Target: antibiotic biosynthesis monooxygenase, from Propionibacteriaceae: MSYQVIAQYRARPDTADQVAELLPRLAAASRTEAGCQAYTVNRDLEDTARFVIVETYRTAEDLATHRETEHFNEIAVGQIIPLLAHREVSAGQLDPV

Starting nanobody, each chain being numbered sequentially from its first residue: QVQLVESGGGLVQPGGSLRLSCAASGSYGFPFFVGWYRQAPGKQRELVAHIWPPAGLGYADSVKGRFTISRDNAKNTVYLQMNSLKPEDTAVYYCNEQPNDKHRFTHSLWPYSWSWGQGTQVTVSS

Computed backbone of the complex, before any changes:
């Protein structure tokens, strides 16, 4: 079974372009993880401070491993999160195909 | 849902010490990451220190050797010990957490949302 994460990030208006620059770097690094099956970043066309990230992992342990990586801690924790006003995260198990 | 409450700030002279606390509450288990951030007037918020399982620690270069992050799992509290404080450390300090997703996945999909709290003011002045 695989696990999907849907994260909604809301930057401040003055940091939205910085977040837009950083998220692709996080996505590219995250895709190199053996357990990351998909990682996409989407920017809202009407509310340009809002981003939706869709992530898929092989197992719950692979999601935990993602949160321990250098790129997550340097980019997400160190650079992106301080630029956000708010975030919401939903996660769930995906049915087999 | 986990709520984080910052405390322990105050006014201190240069060279002084303060200990900040980040207390978690709610039914969710141990946080996977806890980070301390700060925002000085007119500046962007920046990561100061963070802690993650099993024994990971990270510090901003500006605070290495002066600040120590630690965790008390029995109290569900993360501390930031700040020694040798400088005027440049004056800021509102905030904590932030990333929950352990393994606990979320064991039963069902559930959302969690997070916004910055009020923080705790640290003022270093003579």
């Amino acid at each position: 079974m695989s696990y999907q994460v849907i994260a909604q990030y809301r930057a401040r208006p003055d940091t939205a372009d910085q977040v837009a620059e950083l998220l692709p770097r996080l996505a590219a690094a995250s895709r190199t993880e053996a357990g990351c099956q998909a990682y996409t970043v989407n920017r809202d066309l009407e509310d340009t401070a809002r981003f939706v990230i869709v992530e898929t992992y092989r197992t719950a342990e692979d999601l935990a491993t993602h949160r321990e990586t250098e790129h997550f801690n340097e980019i997400a924790v160190g650079q992106i999160i301080p630029l956000l006003a708010h975030r919401e995260v939903s996660a769930g198990q995906l049915d087999p195909v | 849902q986990v709520q984080l409450v910052e405390s322990g700030g105050g006014l201190v002279q240069p060279g002084g010490s303060l200990r900040l606390s980040c207390a978690a509450s709610g039914s969710y288990g141990f946080p996977f990451f806890v980070g301390w951030y700060r925002q000085a007037p007119g500046k962007q918020r920046e990561l100061v220190a963070h802690i993650w399982p099993p024994a990971g620690l990270g510090y901003a270069d500006s605070v290495k050797g002066r600040f120590t992050i630690s965790r008390d799992n029995a109290k569900n509290t993360v501390y930031l010990q700040m020694n040798s404080l400088k005027p440049e450390d004056t800021a509102v300090y905030y904590c932030n957490e990333q929950p352990n997703d393994k606990h979320r996945f064991t039963h069902s999909l559930w959302p969690y949302s997070w916004s910055w709290g009020q923080g705790t003011q640290v003022t270093v002045s003579s």

Every structure and every binding outcome described here comes from computation; none has been measured.

### Variant 1: P111->V, Y112->L

Two neighboring CDR3 swaps, P111->V and Y112->L, are expected to enhance affinity, and both are carried forward. P111 makes only light contact with the target's V89 and S90, whereas V111 lies against E88 and S90. L112 gives up Y112's side-chain packing on V89 but keeps the backbone-to-backbone hydrogen bond there. Nearby, the binder's W110 gains a hydrogen bond to Y3 and contact with V89 and A91, while F105 loses A91. The fuller nonpolar contact probably helps, though the two swaps are not separated.

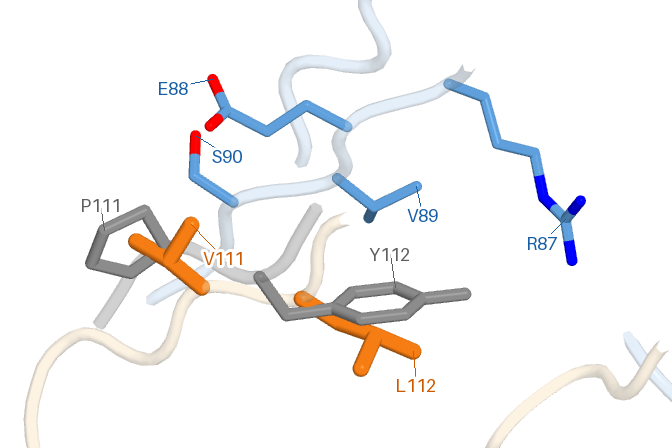
P111->V and Y112->L beside target residues R87, E88, V89 and S90, with old side chains in gray, new ones in orange and the target in blue. Only one of the repeated predictions is pictured each time, with dashes for its possible hydrogen bonds; a bond that most other predictions lack is treated as absent in the text.

### Variant 2: L109->N, S115->H

With L109->N and S115->H, both in CDR3, predicted binding is far weaker, so neither is kept. In the running best, L109 rests against the target's A91 and S115 hydrogen-bonds to H86. The model finds no reliable placement for the variant, so its new contacts cannot be read. Polar N109 is probably a poor match for A91, but S115->H may matter as much.

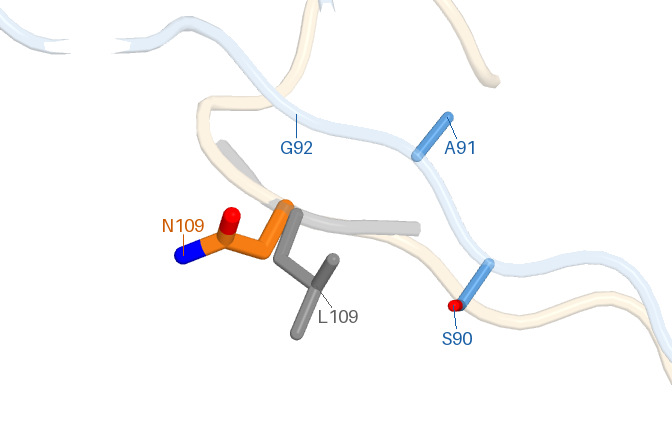
L109->N beside target residues S90, A91 and G92.

### Variant 3: N100->D, S113->D

Swapping N100->D and S113->D in CDR3 is expected to reduce affinity, and the running best stands. Position 100 has no steady target contact before or after. S113 packs against the target's E88; D113 instead hydrogen-bonds to H86 and sits near E88 with the same negative charge. F33 also loses E68, and Q98 loses F72. Charge repulsion at E88 may contribute, but the paired swap leaves this open.

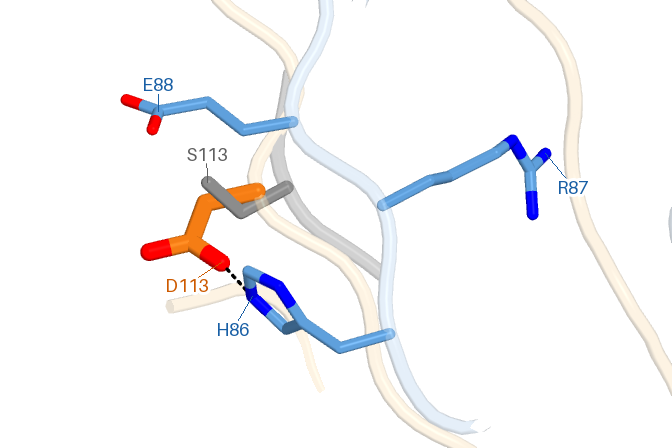
S113->D beside target residues H86, R87 and E88.

### Variant 4: F105->K, S113->I

The pair F105->K and S113->I, again in CDR3, gives weaker predicted binding and is dropped. F105 packs among the target's Y3, A60 and L63, and its backbone hydrogen-bonds to Y3. K105 holds no steady contact, while I113 still touches E88 as S113 did. The likelier cost is at 105, where a charged chain replaces an aromatic one beside largely nonpolar neighbors.

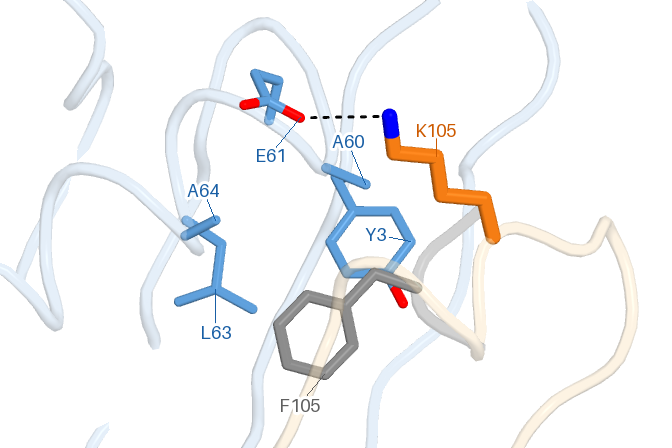
F105->K beside target residues Y3, A60, E61, L63 and A64.

### Variant 5: P99->I, V111->I, S113->D

Three CDR3 swaps, P99->I, V111->I and S113->D, are together expected to reduce affinity, and none is adopted. The binder settles in a different pose. I111 now packs on the target's Y3, L63 and A91 rather than E88 and S90; position 99 trades a light touch on R67 for one on E88; and D113 loses the steady contact S113 had with E88. Because the whole pose moves, the contacts do not show which swap is responsible.

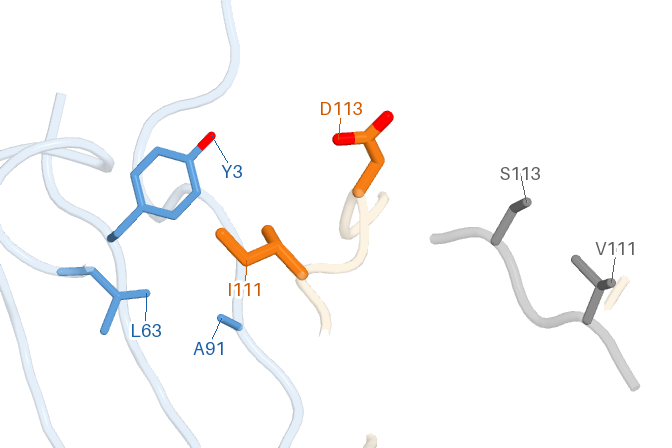
V111->I and S113->D beside target residues Y3, L63 and A91, with the old binder laid onto the new pose.

### Variant 6: P99->I, S113->T

When P99->I is paired with S113->T, predicted binding is much weaker, and the running best is retained. Before the swaps, P99 lightly contacts the target's R67 and S113 packs on E88. The variant's pose is too uncertain to give new contacts. Both replacements are modest in size, and nothing in the contacts explains so large a loss.

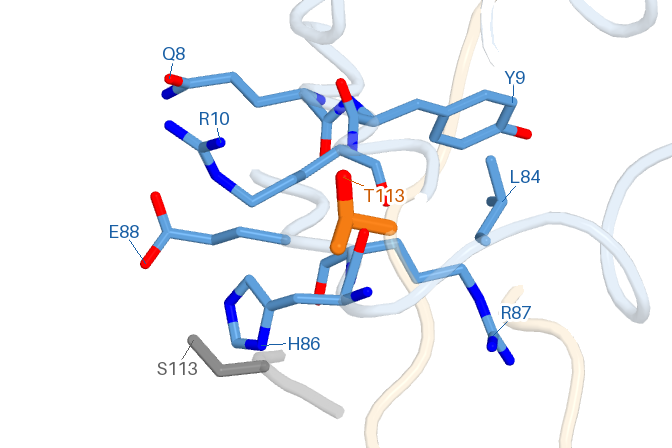
S113->T, laid onto the earlier design's pose, beside target residues Q8, Y9, R10, L84, H86, R87 and E88.

### Variant 7: G58->L, Q98->E, S108->N

G58->L in CDR2, with Q98->E and S108->N in CDR3, is expected to enhance affinity; all three swaps join the running best. E98 keeps Q98's packing on the target's F72 and adds a salt bridge with R87. L58 reaches E74, where G58 had no steady contact, and N108 lightly touches A91 and G92. The binder's H50 also gains a hydrogen bond to N73. Opposite charges at E98 and R87 offer a plausible reason, though the swaps are not tested apart.

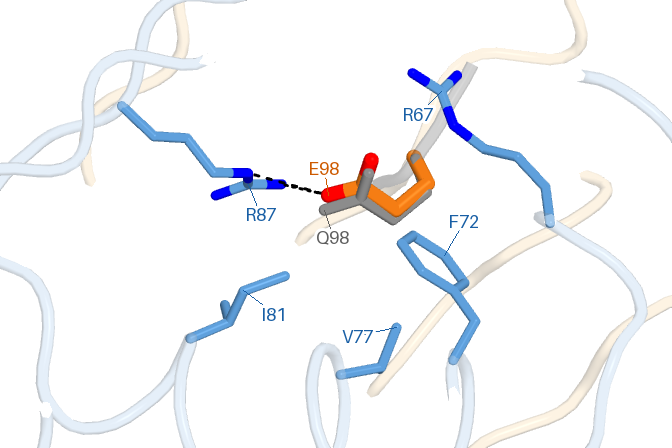
Q98->E beside target residues R67, F72, V77, I81 and R87.

### Variant 8: P53->E, G56->R, W114->M

Predicted binding is weaker with P53->E and G56->R in CDR2 and W114->M in CDR3, and these swaps are not kept. M114 preserves the backbone hydrogen bonds to the target's H86 and R87 and still packs on R87, but loses V89. E53 touches E68 as lightly as P53 did, and R56 finds no steady contact. Meanwhile W52 loses both its packing and its hydrogen bond at E68. Losing aromatic surface at 114 may hurt, as may the disturbance around W52.

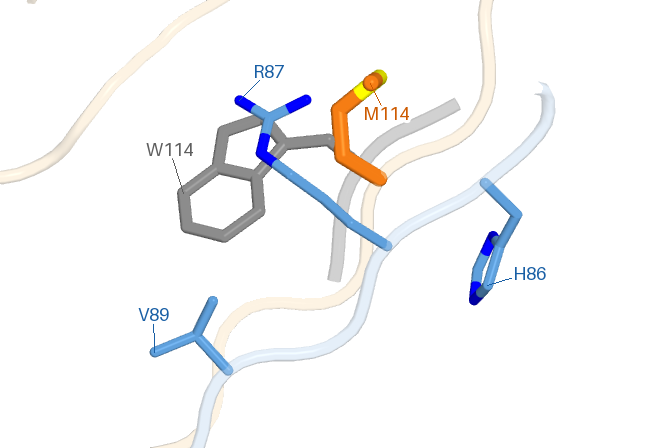
W114->M beside target residues H86, R87 and V89.

### Variant 9: W52->N, P53->H, W114->K

W52->N and P53->H in CDR2, combined with W114->K in CDR3, are expected to reduce affinity greatly, so the running best is unchanged. W52 packs on the target's E68 and N73 and hydrogen-bonds to the backbone of E68. N52 instead hydrogen-bonds to N73 and the backbone of R67, without that packing. H53 loses P53's light touch on E68, K114 loses V89, and H50 loses N73. Small, polar N52 probably cannot replace the broad aromatic surface, but position 114 changes too.

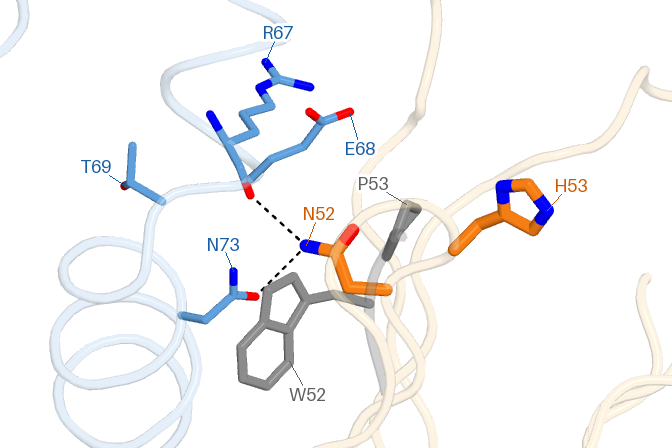
W52->N and P53->H beside target residues R67, E68, T69 and N73.

### Variant 10: W52->P, E98->S, S113->K

The combination of W52->P in CDR2 with E98->S and S113->K in CDR3 gives far weaker predicted binding and is set aside. At stake are W52's contacts with the target's E68 and N73, E98's salt bridge with R87, and S113's packing on E88. No dependable pose emerges, so the new contacts are unknown. S98 has no charge to pair with R87, which is one likely loss among several.

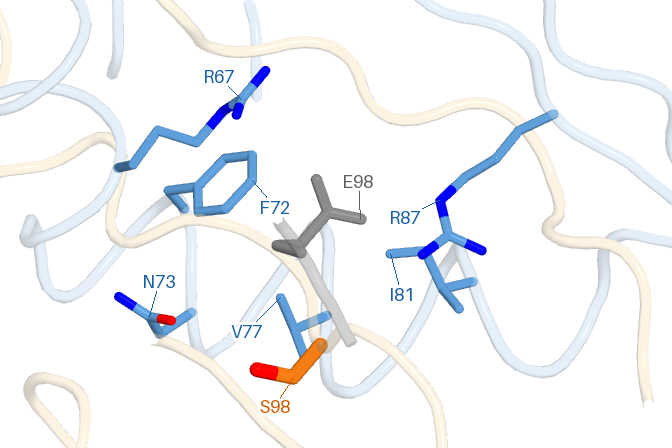
E98->S, laid onto the earlier design's pose, beside target residues R67, F72, N73, V77, I81 and R87.

### Variant 11: E98->Y, S115->H

Both in CDR3, E98->Y and S115->H are expected to reduce affinity greatly, and neither is carried on. Y98 hydrogen-bonds to the target's R67 and packs on R67 and R87, but the salt bridge with R87 and the contact with F72 disappear. H115 still brushes A85 but no longer H86. The binder's N96 also loses its hydrogen bond to R87. Removing the negative charge opposite R87 is a likely cost, with H115 a possible second.

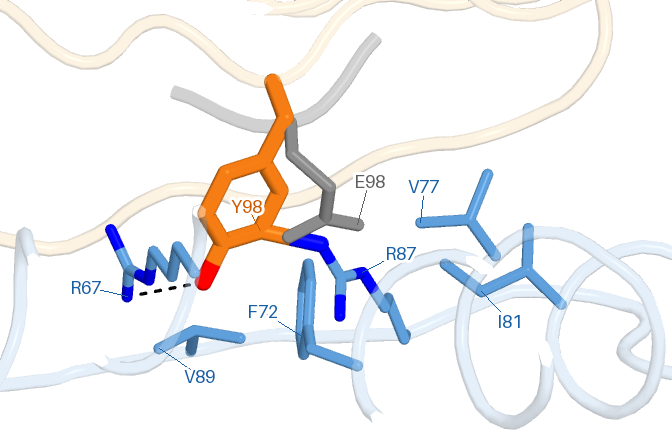
E98->Y beside target residues R67, F72, V77, I81, R87 and V89.

### Variant 12: E98->L, L109->K, L112->I

For the CDR3 trio E98->L, L109->K and L112->I, predicted binding is far weaker, leaving the running best in place. L98 still packs on the target's F72 but cannot form the salt bridge with R87. K109 only grazes A91 and G92, where L109 packs on A91. I112 keeps the backbone pairing with V89. N96 and E97 both lose their hydrogen bonds to R87. The lost charge at 98 and the added one at 109 are both plausible causes.

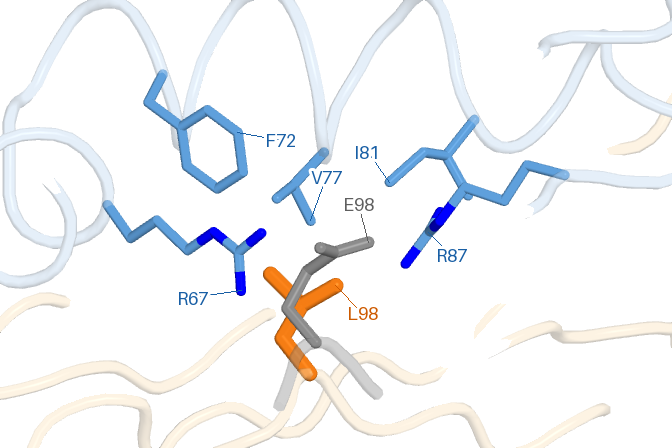
E98->L beside target residues R67, F72, V77, I81 and R87.

### Variant 13: F33->H, P53->R, S113->E

Swapping F33->H in CDR1, P53->R in CDR2 and S113->E in CDR3 leaves predicted affinity essentially unchanged, and the running best is kept. H33 only lightly touches the target's R67, E68 and N73, where F33 packs on R67 and E68. R53 stays near E68, and E113 brings a like charge close to E88. However, the binder's N100 gains contacts with A64 and E68, which may offset those losses.

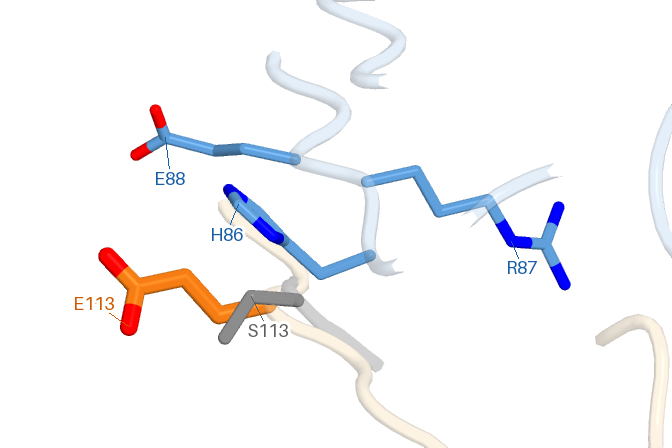
S113->E beside target residues H86, R87 and E88.

### Variant 14: L109->A, L112->M

L109->A and L112->M, both in CDR3, make little difference to predicted binding and are not adopted. A109 touches the target's A91 and G92 lightly, where L109 packs on A91. M112 retains the backbone hydrogen bonding with V89. Both new side chains remain nonpolar, which may be why the pair is tolerated.

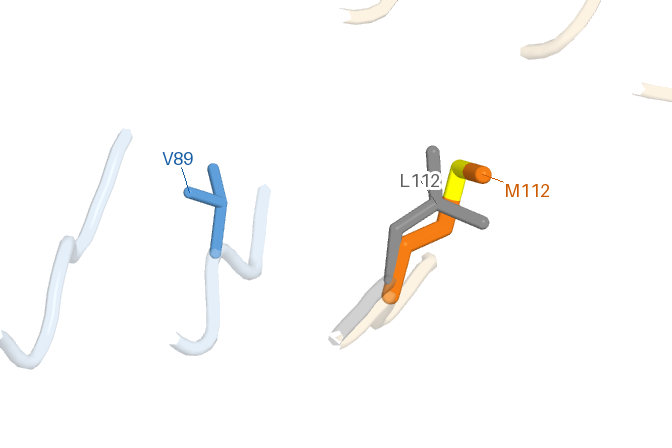
L112->M beside target residue V89.

### Variant 15: E98->Y, N108->Q, L112->Y

With E98->Y, N108->Q and L112->Y in CDR3, affinity is expected to fall sharply, and the running best carries on. Y98 hydrogen-bonds to the target's R67 and R87 and keeps F72, yet the salt bridge is gone. Q108 touches A91 lightly, and Y112 keeps the backbone pairing with V89. N96 loses R87, and W110 loses V89. Y98's polar and aromatic contacts apparently do not make up for the missing charge.

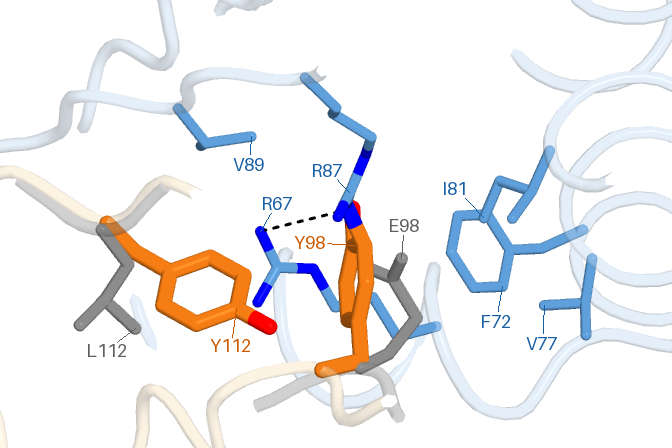
E98->Y and L112->Y beside target residues R67, F72, V77, I81, R87 and V89.

### Variant 16: E98->P, S115->T

The CDR3 pair E98->P and S115->T yields much weaker predicted binding and is rejected. E98 bridges to the target's R87 and packs on F72, while S115 lightly touches A85 and H86. The variant has no trustworthy pose to compare. P98 cannot supply the negative charge, a probable part of the loss; the share due to T115 is unknown.

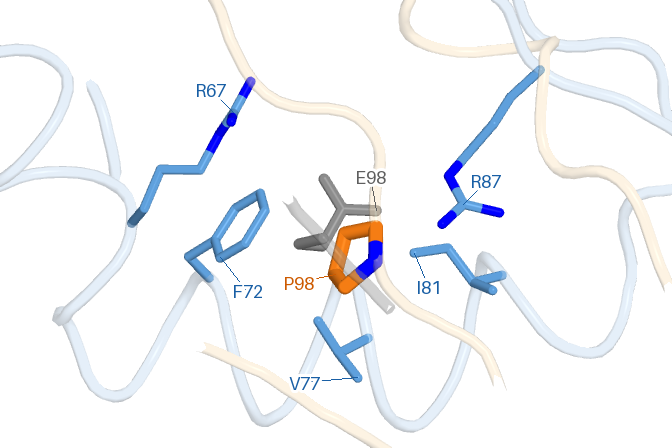
E98->P, laid onto the earlier design's pose, beside target residues R67, F72, V77, I81 and R87.

### Variant 17: P53->L, N96->D, E98->S

P53->L in CDR2, together with N96->D and E98->S in CDR3, is expected to reduce affinity greatly; the running best remains as before. D96 replaces N96's hydrogen bond to the target's R87 with a salt bridge, but S98 only brushes R87 and loses F72. L53 still touches E68 lightly. Elsewhere, L58 loses E74 and W52 loses its hydrogen bond to E68's backbone. A charge at 96 apparently does not compensate for the combined losses.

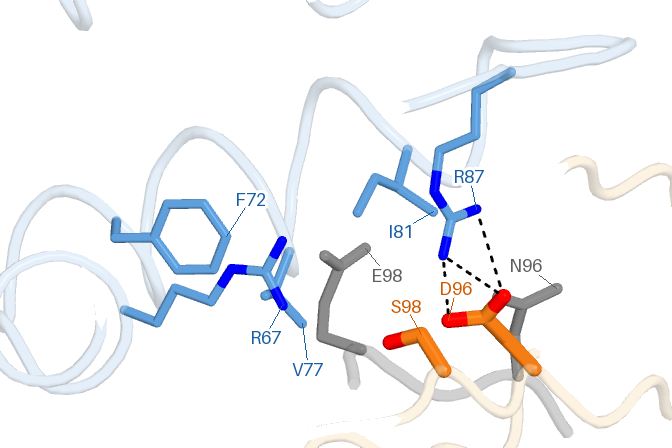
N96->D and E98->S beside target residues R67, F72, V77, I81 and R87.

### Variant 18: D101->A, S113->L

Predicted binding is weaker with the CDR3 swaps D101->A and S113->L, so both are left out. A101 packs on the target's L63, where D101 lightly touches A64, and L113 still contacts E88. V111, though unswapped, loses E88 and S90. That loss may matter, but the contacts do not settle which swap is to blame.

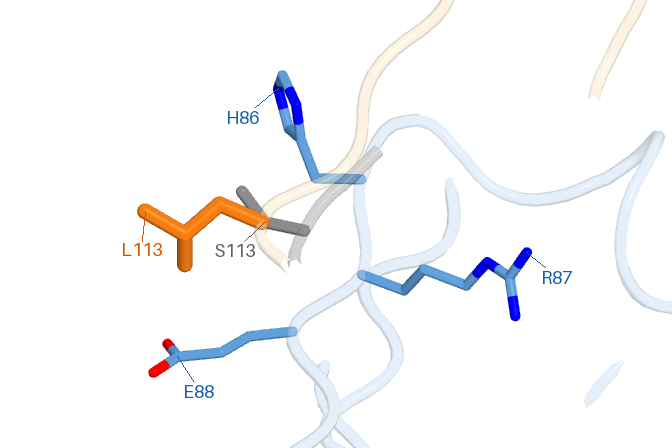
S113->L beside target residues H86, R87 and E88.

### Variant 19: V111->R, L112->Y

V111->R and L112->Y, side by side in CDR3, leave predicted affinity about level, and the running best is not replaced. R111 keeps the target's S90 but loses E88. Y112 adds packing on V89 to the backbone hydrogen bonding already there, which may balance the loss.

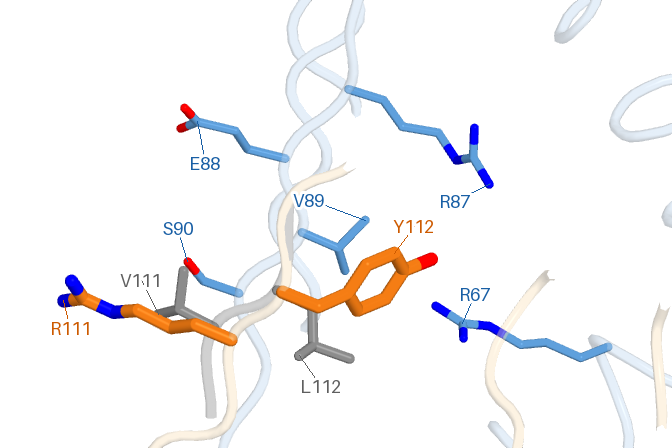
V111->R and L112->Y beside target residues R67, R87, E88, V89 and S90.

### Final design

The best design overall is the one reached at variant 7, combining P111->V, Y112->L, G58->L, Q98->E and S108->N. Its predicted binding is far stronger than the starting design's, and its modelled interface is held with moderate confidence.

Final sequence: QVQLVESGGGLVQPGGSLRLSCAASGSYGFPFFVGWYRQAPGKQRELVAHIWPPAGLLYADSVKGRFTISRDNAKNTVYLQMNSLKPEDTAVYYCNEEPNDKHRFTHNLWVLSWSWGQGTQVTVSS

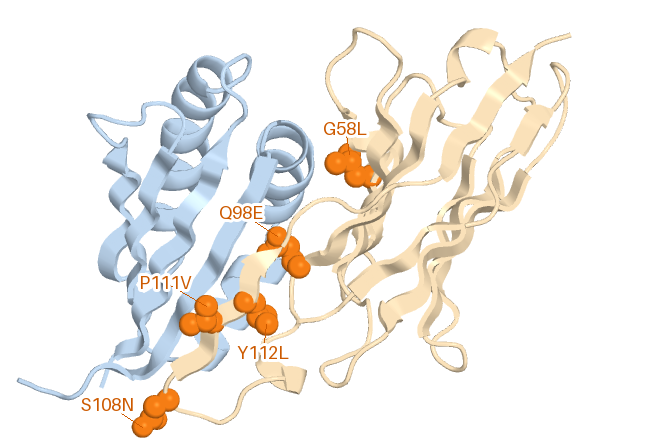
The whole final complex, with the target in pale blue, the binder in pale orange and the side chains that differ from the start as orange spheres.

### What this target wants from a binder

The predictions favor a CDR3 that runs along the target's H86 to A91, supported by CDR2 around E68, N73 and E74. The clearest preference is for a negative side chain at binder position 98, facing the target's R87. Replacing E98 with S, Y, L or P accompanies a large predicted loss every time, though always alongside other swaps.

At 52, a broad aromatic side chain is favored against E68 and N73; N and P both appear in much weaker combinations. W114 also looks worth keeping, since M and K occur in weaker variants even though their backbone bonds persist. F105 suits its largely nonpolar surroundings better than K does, on the evidence of one paired test.

Position 109 favors a nonpolar side chain near A91: A is tolerated, while N and K appear in far weaker combinations. Position 112 is more permissive, because L, I, M and Y all keep the backbone pairing with V89. V111 is a sound choice, but R is tolerated there alongside Y112.

S113 is best left alone. D, I, T, K and L all accompany losses, yet E is tolerated in one combination, so charge alone does not explain the pattern. Keeping S115 is also prudent, as H and T appear only in much weaker variants, each with another swap. Above all, the predictions advise against giving up the charge at 98, the aromatic surface at 52 or the nonpolar contact at 109.